Side-chain edits to a minibinder against FliW

The binder covers a surface of the flagellar assembly factor FliW, from Pirellulaceae, that consists mostly of loops, with a few strand residues and an aspartate from a helix. This surface mixes hydrophobic side chains, exposed backbone and charges of both signs. The binder, 71 residues long, meets it mainly with two helices. All structures and binding effects described here are predicted by computation, and none is measured.

Target sequence: MRINTSRFGTLDLAENELFNFPQGLIGLESLKVWCLVPDPTSPAVAWLQSVSRATQAVAVISPRAFVEDYRACVSSRDLGTLQIRPQDRTYIVTTVAGHVGRLTTNLQAPIVINLDRQLGCQVVATDDQPLRFALHIAFEHRAAA

Starting binder sequence: MSIKEFLEAFRRDMLFYLQILLRVAKKGDKERTRKLAARIVKEIPERFRELREFLRERRRRNFFFDDEEEQ

Computed backbone of the complex, before any changes:
């Protein structure tokens, strides 16, 4: 599948690179299909790119790379849409906010992806998690810059 | 970073706080909603402090000429 994006140009996507978010992302509920694109200037950053909207991408990081013992409590009801089986691999990312030099990540609303079912959801943790956890990431400008 | 890029990011970040609060509120747990709202409200002054600092830095650059390096 080929898609056009404003940030990454034209992408050729294999079927196993597509993730269905039946409820979208928080604030972007109508966008159901996403792919992960590595940031070309920082290995710590990836982007969730909407497959259906060329201009919509969300920067993400793996919170376990930055936070010792990150454990967010999430209700089993919220995770039900992922159809997790015992053998399935899951991946957790959190969105990046702010600007270069003052980046933060919201640990309260993790995105959980079932890699084997290619399903994702964004959930709000039931325990208190940092809303603005400071990130120390060195990178050049995004590829478009 | 351009002023336009900074203001757009600031707007998105502030809206995201409201969006996560609305998600929790729709579940009907009033105490969880109130606690999350209180935590979000505590973050607001710091976000506006960052905005003021960004704008102050641009005033300083304009005072000493816009083409000074930012490094």
């Amino acid at each position: 599948m080929r898609i056009n994006t404003s940030r990454f140009g034209t992408l050729d996507l294999a079927e196993n690179e597509l993730f269905n978010f039946p409820q979208g992302l928080i604030g972007l509920e109508s966008l159901k299909v996403w792919c992960l694109v590595p940031d070309p200037t920082s290995p710590a950053v990836a982007w969730l790119q909407s497959v259906s909207r060329a201009t919509q991408a969300v920067a993400v990081i793996s919170p376990r790379a930055f936070v010792e013992d990150y454990r967010a409590c999430v209700s089993s009801r919220d995770l039900g849409t992922l159809q997790i089986r015992p053998q399935d691999r899951t991946y957790i990312v959190t969105t990046v906010a702010g600007h270069v030099g003052r980046l933060t990540t919201n640990l309260q609303a993790p995105i959980v992806i079932n890699l084997d079912r290619q399903l994702g959801c964004q959930v709000v943790a039931t325990d208190d998690q940092p809303l603005r956890f400071a990130l120390h990431i060195a990178f050049e400008h995004r590829a478009a810059a | 970073m351009s002023i336009k890029e900074f203001l757009e990011a600031f707007r998105r970040d502030m809206l995201f706080y409201l969006q996560i609060l609305l998600r929790v509120a729709k579940k009907g747990d009033k105490e969880r909603t109130r606690k999350l709202a209180a935590r979000i409200v505590k973050e607001i002054p710091e976000r506006f402090r960052e905005l003021r600092e960004f704008l102050r830095e641009r005033r300083r650059r304009n005072f000493f000429f816009d083409d000074e390096e930012e490094q």

Each round edits the current lead, initially the starting binder, and is judged against it. Edits carry forward only where stated.

Round 1 changes Arg32 to Lys and Glu46 to Ala, both in the binder's second helix. Arg32 hydrogen-bonds to the target backbone at Val124 and Ala125 and rests on Thr126, while Glu46 only grazes target Arg102 and Arg132. Predicted binding is reduced, and no reliable pose emerges. Lysine may be unable to reproduce arginine's forked hydrogen bonding, though either edit could be responsible.

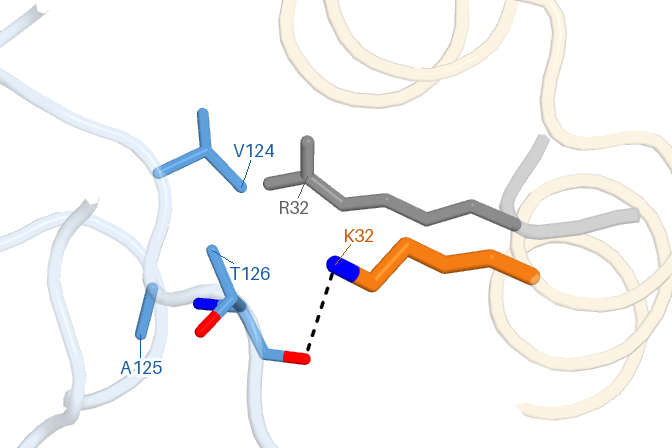
Binder Arg32 to Lys beside target Val124, Ala125 and Thr126, with the old side chain gray, the new one orange and target residues blue. These views use one predicted model apiece and draw its polar contacts as dashes; a bond that most other predictions lack is treated as absent in the text.

Round 2 takes Arg23 to Pro in the first helix. The arginine lies against target Ile26 and Val124 and hydrogen-bonds to the backbone of Gln122. The modelled interface deteriorates, leaving the binder's placement uncertain. Proline lacks the reach for these contacts and probably distorts the helix.

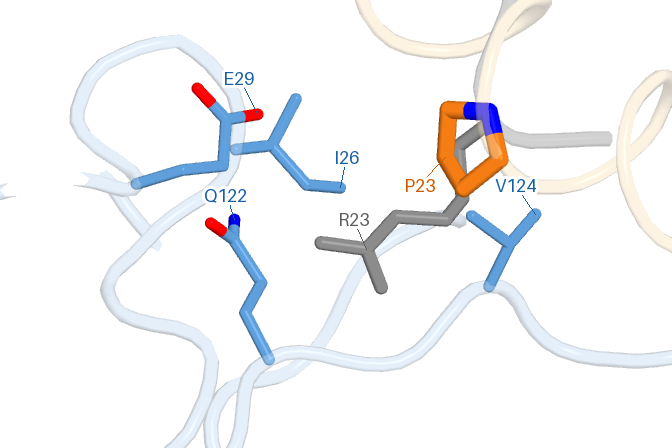
Arg23 to Pro, with target Ile26, Gln122 and Val124.

Round 3 pairs Arg39 to Gly with Arg47 to Lys in the second helix. Arg39 forms a salt bridge with target Asp128, hydrogen-bonds to Gln108 and the Gln129 backbone, and touches Leu131. Arg47 lies against target Arg132 despite their like charges. Predicted binding is greatly reduced, with no dependable pose. Losing the polar network at position 39 is the likelier cause, although the edits are not separated.

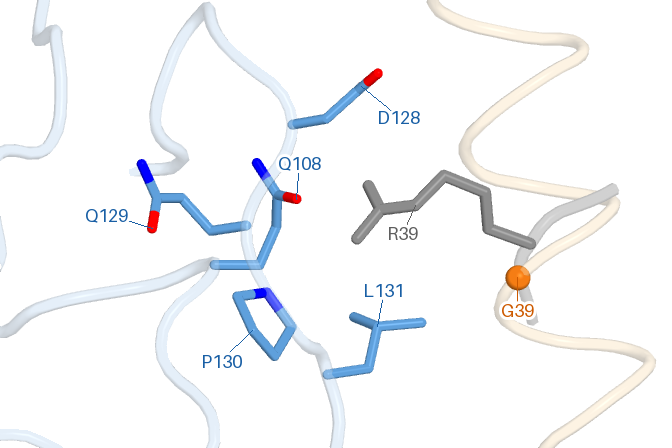
Arg39 to Gly, with target Gln108, Asp128, Gln129 and Leu131.

Round 4 tests Arg39 to Leu alone, at the same site by target Gln108, Asp128 and Gln129. The modelled interface deteriorates sharply, and the binder cannot be placed with confidence. Leucine suits a helix but offers neither charge nor side-chain hydrogen bonds, suggesting that this site needs them.

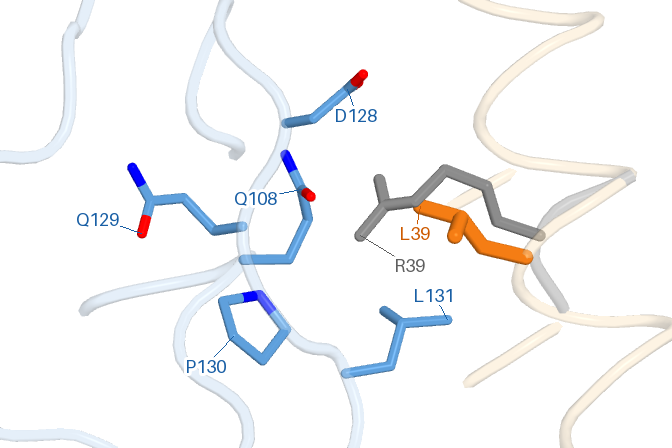
Arg39 to Leu, with target Gln108, Asp128, Gln129 and Leu131.

Round 5 changes Arg23 to Met, where the arginine meets target Ile26, Val124 and the Gln122 backbone. Predicted binding is reduced. Methionine keeps the hydrophobic contacts but loses the hydrogen bond. Elsewhere, binder Gln19 engages target Ile26 and Gly27, and binder Asp13 releases the target's Gly98 backbone. A flexible, nonpolar chain seems insufficient at position 23.

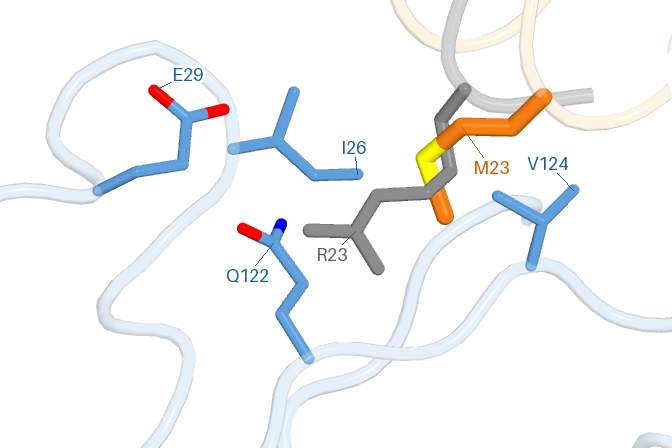
Arg23 to Met, with target Ile26, Gln122 and Val124.

In round 6 the edit is Glu43 to Met. This second-helix glutamate lies against target Leu131 and Arg132 and forms a salt bridge with the latter. Predicted binding is essentially unchanged. Methionine still touches both, and binder Glu46 now pairs with target Arg132, which may compensate for the lost bridge.

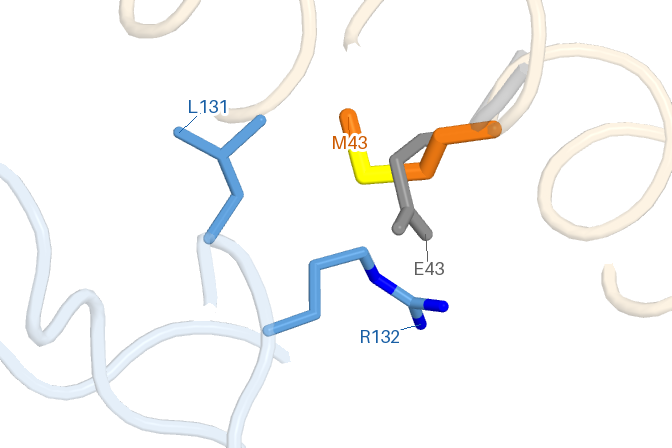
Glu43 to Met, with target Leu131 and Arg132.

Round 7 combines Gln19 to Asn with Arg39 to Lys. Gln19, in the first helix, just brushes target Ile26 and Gly27, while Arg39 binds target Gln108, Asp128 and Gln129. The modelled interface holds about level. Asparagine settles against Ile26 and Gly27, and lysine preserves the salt bridge and hydrogen bonds, consistent with a need for a long, positive donor at position 39.

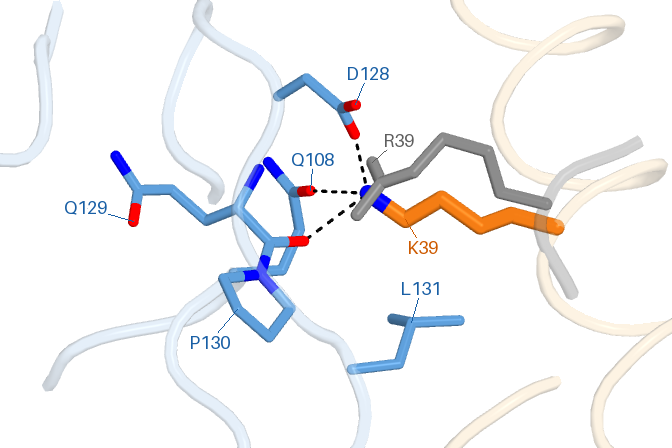
Arg39 to Lys, with target Gln108, Asp128, Gln129 and Leu131.

Round 8 brings Gln19 to Thr and Arg23 to Asp. The glutamine skims target Ile26 and Gly27, and the arginine contacts Ile26, Val124 and Gln122. The modelled interface deteriorates. Threonine touches Ile26, but aspartate gives up the arginine's contacts and sits near target Asp78. Lost packing and charge repulsion are plausible causes, though threonine may contribute.

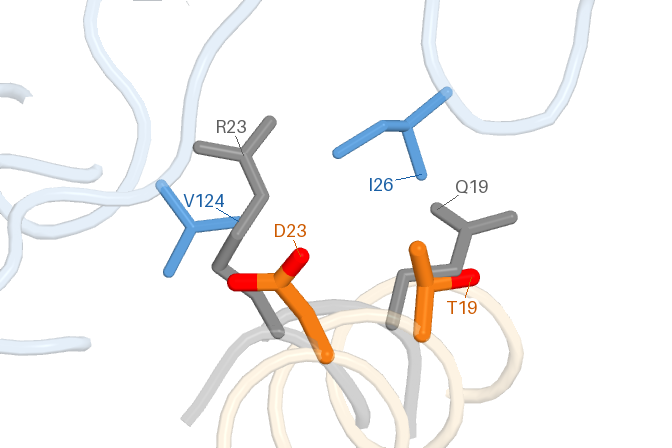
Arg23 to Asp and Gln19 to Thr, with target Ile26 and Val124 and the old binder laid onto the new pose.

Round 9 joins Phe6 to Trp with Glu43 to Arg. Phe6, early in the first helix, rests on target His99, and Glu43 pairs with target Arg132. Predicted binding is much reduced, and no trustworthy pose results. Since uncharged methionine is tolerated at position 43, repulsion from Arg132 is a likelier explanation than the missing bridge. The bulkier tryptophan could also interfere.

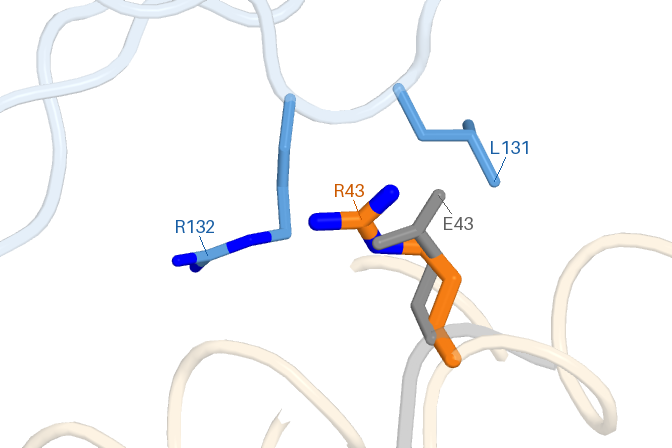
Glu43 to Arg, with target Leu131 and Arg132.

Round 10 makes two first-helix edits, Tyr17 to Leu and Gln19 to Val. Tyr17 leans on target Arg132, and Gln19 lightly meets target Ile26 and Gly27. The modelled interface deteriorates, and the pose becomes uncertain. Leucine removes an aromatic partner for the arginine and valine favors helices poorly, so either may be at fault.

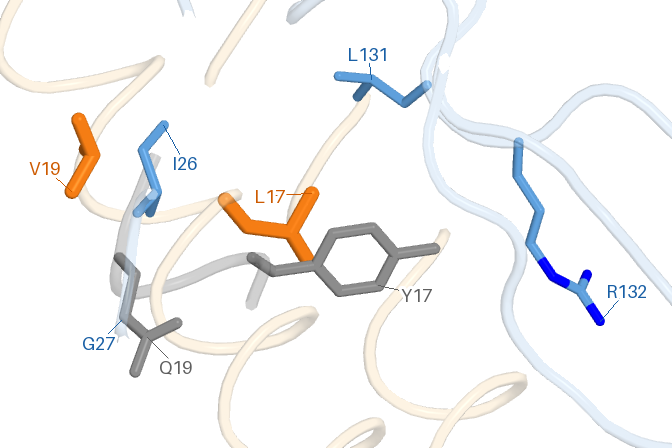
Tyr17 to Leu and Gln19 to Val, with target Ile26, Gly27, Leu131 and Arg132.

Round 11 couples Asp13 to Leu with Gln19 to Asn. Asp13, in the first helix, hydrogen-bonds to the target's Gly98 backbone, and Gln19 sits at the edge of target Ile26 and Gly27. Predicted binding stays about the same. Leucine finds no lasting partner and asparagine remains peripheral. Binder Ile20 gains target Gln108, while binder Tyr17 leaves target Arg132. The Gly98 bond appears dispensable here.

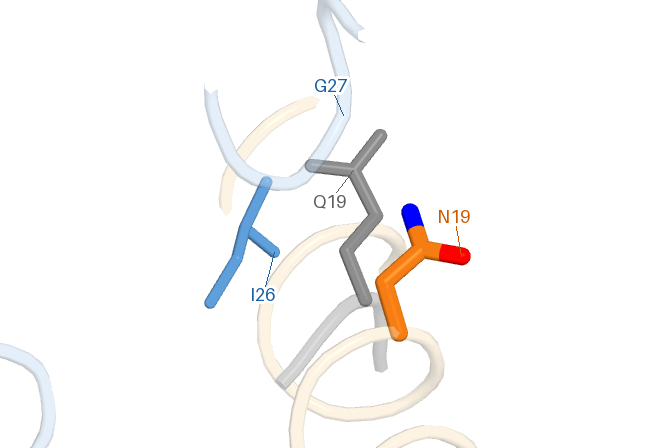
Gln19 to Asn, with target Ile26 and Gly27.

Round 12 changes Arg32 to Tyr and Arg39 to Phe. These arginines bond to the target loop spanning Val124 to Gln129, and Arg39 also to Gln108. The modelled interface deteriorates severely, with no credible pose. The rings probably cannot replace the arginines' polar bonds, although their separate effects are unknown.

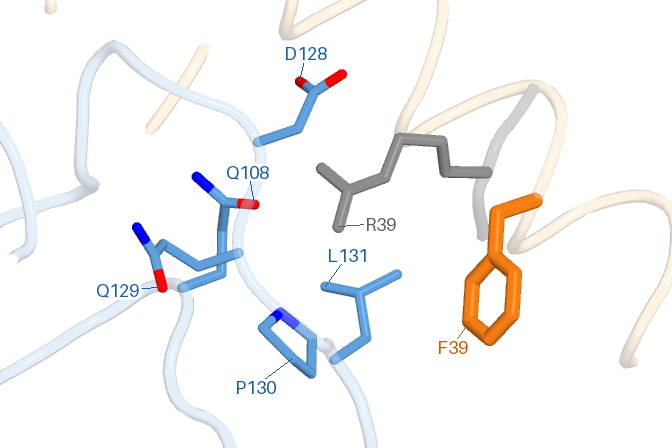
Arg39 to Phe, with target Gln108, Asp128, Gln129 and Leu131 and the variant laid onto the earlier design's pose.

Round 13 takes Arg23 to Tyr, again replacing the side chain that meets target Ile26, Val124 and the Gln122 backbone. Predicted binding is greatly improved, and this variant becomes the current lead. Tyrosine loses the Gln122 bond but keeps Ile26 and Val124, adds target Val123 and hydrogen-bonds to target Asp78. A broad ring with a polar tip seems to fit this hydrophobic patch and its acidic rim in a way that proline, methionine and aspartate cannot.

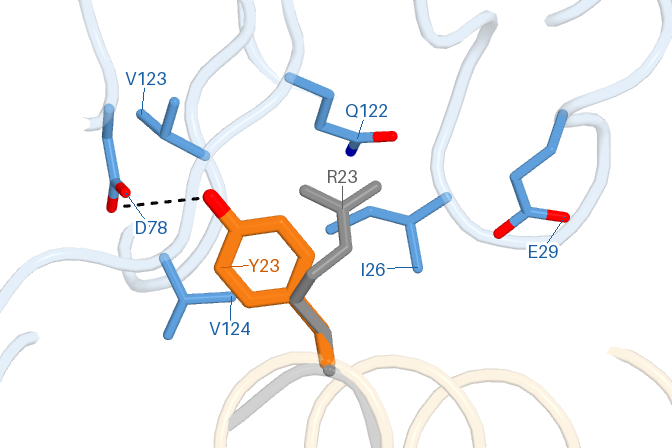
Arg23 to Tyr, with target Ile26, Asp78, Val123 and Val124.

Round 14 pairs Arg32 to Lys with Leu36 to Met in the second helix. Arg32 holds the target backbone at Val124 and Ala125, while Leu36 scarcely reaches target Gln108 and Leu131. Predicted binding is reduced. Methionine rests on Gln108, but lysine loses the backbone bonds and only brushes target Thr126. Binder Phe16 and Ile20 also shift their contacts. Together with round 1, this suggests that arginine's geometry matters, though the lysine edit is never isolated.

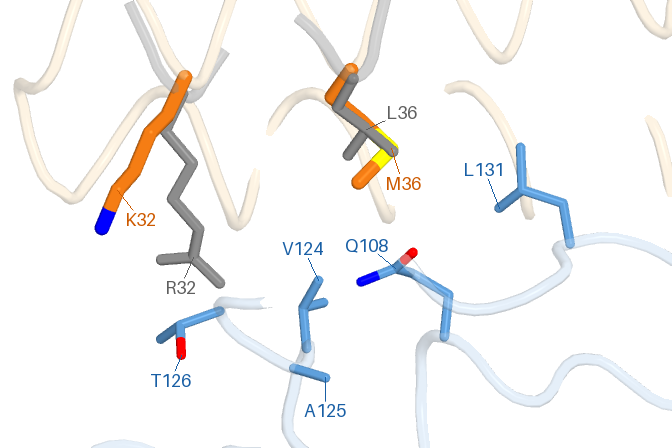
Arg32 to Lys and Leu36 to Met, with target Gln108, Val124, Ala125, Thr126 and Leu131.

Round 15 tests Arg39 to Lys alone, at the site formed by target Gln108, Asp128 and Gln129. Predicted binding is effectively unchanged. Lysine retains the polar bonds to these residues, and binder Tyr17 picks up target Leu131. Either basic side chain apparently serves here.

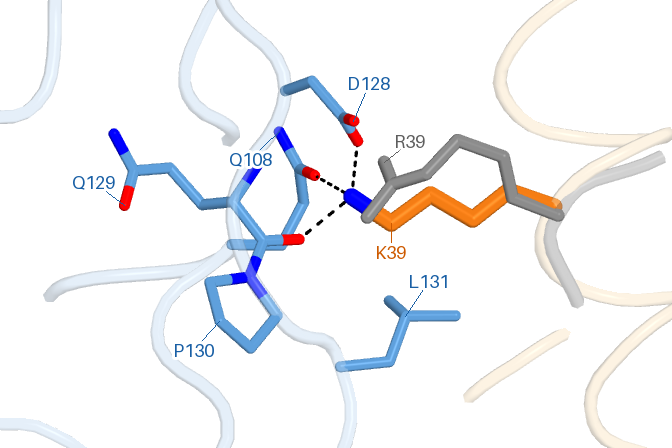
Arg39 to Lys, with target Gln108, Asp128, Gln129 and Leu131.

Round 16 combines Ala9 to Asp with Arg47 to Gln. Ala9, in the first helix, hardly touches target Gly98, and Arg47 lies against the like-charged target Arg132. The modelled interface improves, and both edits enter the current lead. Aspartate contacts Gly98, hydrogen-bonds to target His99 and forms a salt bridge with target Arg102. Glutamine stays against Arg132, which gains a salt bridge to binder Asp13. Binder Glu5 meets His99 as Met1 and Phe6 leave it, with Met1 moving to Arg102. Better charge matching probably explains the gain, but neither edit can be credited alone.

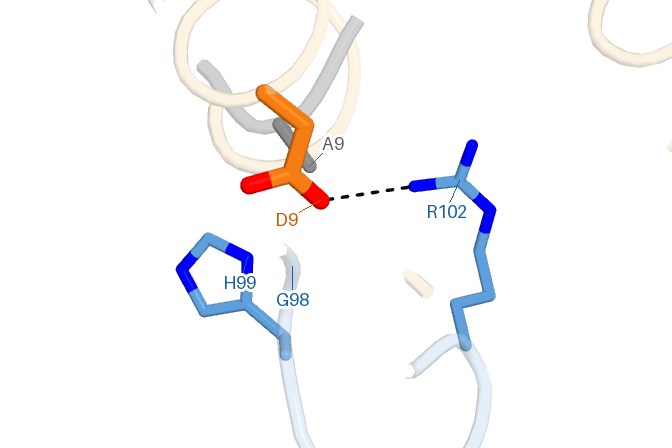
Ala9 to Asp, with target Gly98, His99 and Arg102 and the old binder laid onto the new pose.

Round 17 tries Gln19 to Asn alone, with the glutamine now resting on target Gly27. The modelled interface deteriorates. Asparagine keeps that contact, but distant ones rearrange: binder Met1, Glu5 and Asp9 lose target Arg102, His99 and Gly98, respectively, while binder Phe6, Phe16 and Glu43 gain contacts. The local contacts do not explain why an edit tolerated in earlier pairs is costly here.

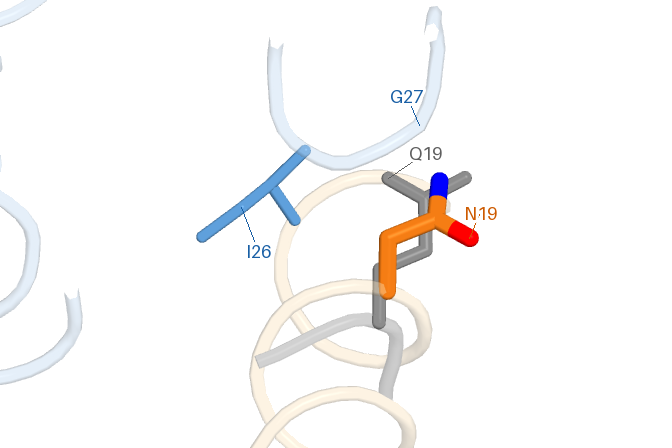
Gln19 to Asn, with target Ile26 and Gly27.

Round 18 applies Gln19 to Asn and Arg39 to Lys, where the old residues meet target Gly27 and the site around target Asp128, respectively. Predicted binding is reduced. Asparagine keeps Gly27, and lysine keeps the polar bonds and touches target Leu131, but binder Met1, Glu5 and Asp9 lose the same contacts as in round 17. This pair is neutral in round 7, so its effect seems to depend on the surrounding design.

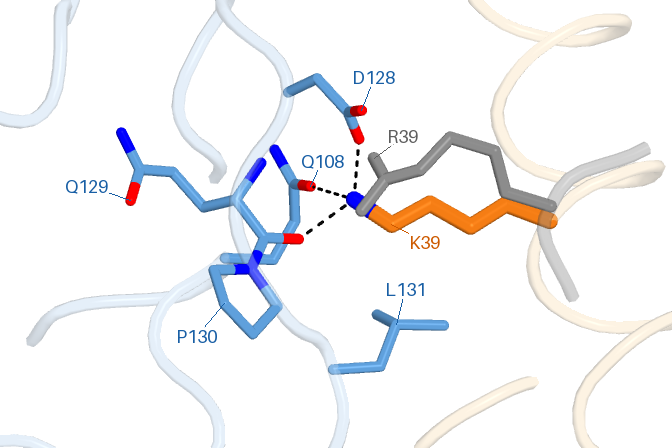
Arg39 to Lys, with target Gln108, Asp128, Gln129 and Leu131.

The best design overall comes from round 16 and carries Ala9 to Asp, Arg23 to Tyr and Arg47 to Gln. Its predicted binding is greatly improved over the start, and its interface is modelled with confidence.

Final binder sequence: MSIKEFLEDFRRDMLFYLQILLYVAKKGDKERTRKLAARIVKEIPEQFRELREFLRERRRRNFFFDDEEEQ

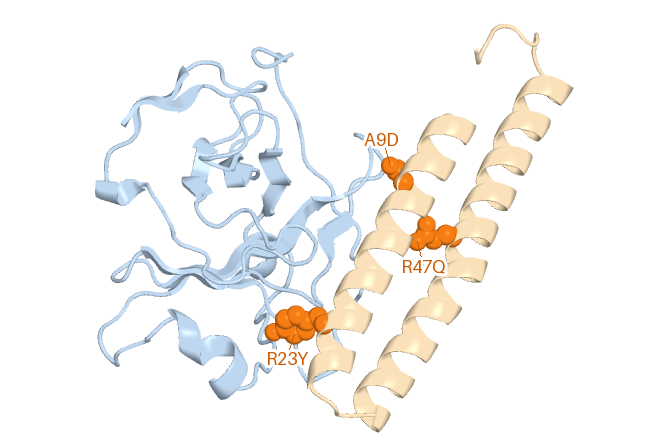
The final complex, with the target pale blue, the binder pale orange and the side chains that differ from the start as orange spheres.

The predictions favor a binder that covers the target's hydrophobic patch and matches the polar groups around it. At binder position 23, tyrosine is preferred, lying across target Ile26, Val123 and Val124 and bonding to Asp78, whereas proline, methionine and probably aspartate are to be avoided. Binder Phe16, Ile20 and Val24 extend this packing and Lys27 pairs with target Asp78, although none of these is tested by an edit.

Along the target's Val124 to Gln129 loop, the predictions favor positive hydrogen-bond donors. Binder position 39 takes arginine or lysine, while leucine, and in paired edits glycine and phenylalanine, bring large predicted losses. Position 32 appears best left as arginine.

Facing target His99, Arg102 and Arg132, the predictions favor acidic or neutral side chains: Asp9 together with Gln47, and glutamate or methionine at position 43, where arginine is suspect. Binder Tyr17 is worth keeping on the limited evidence available, and Gln19 is preferred to asparagine in the final design.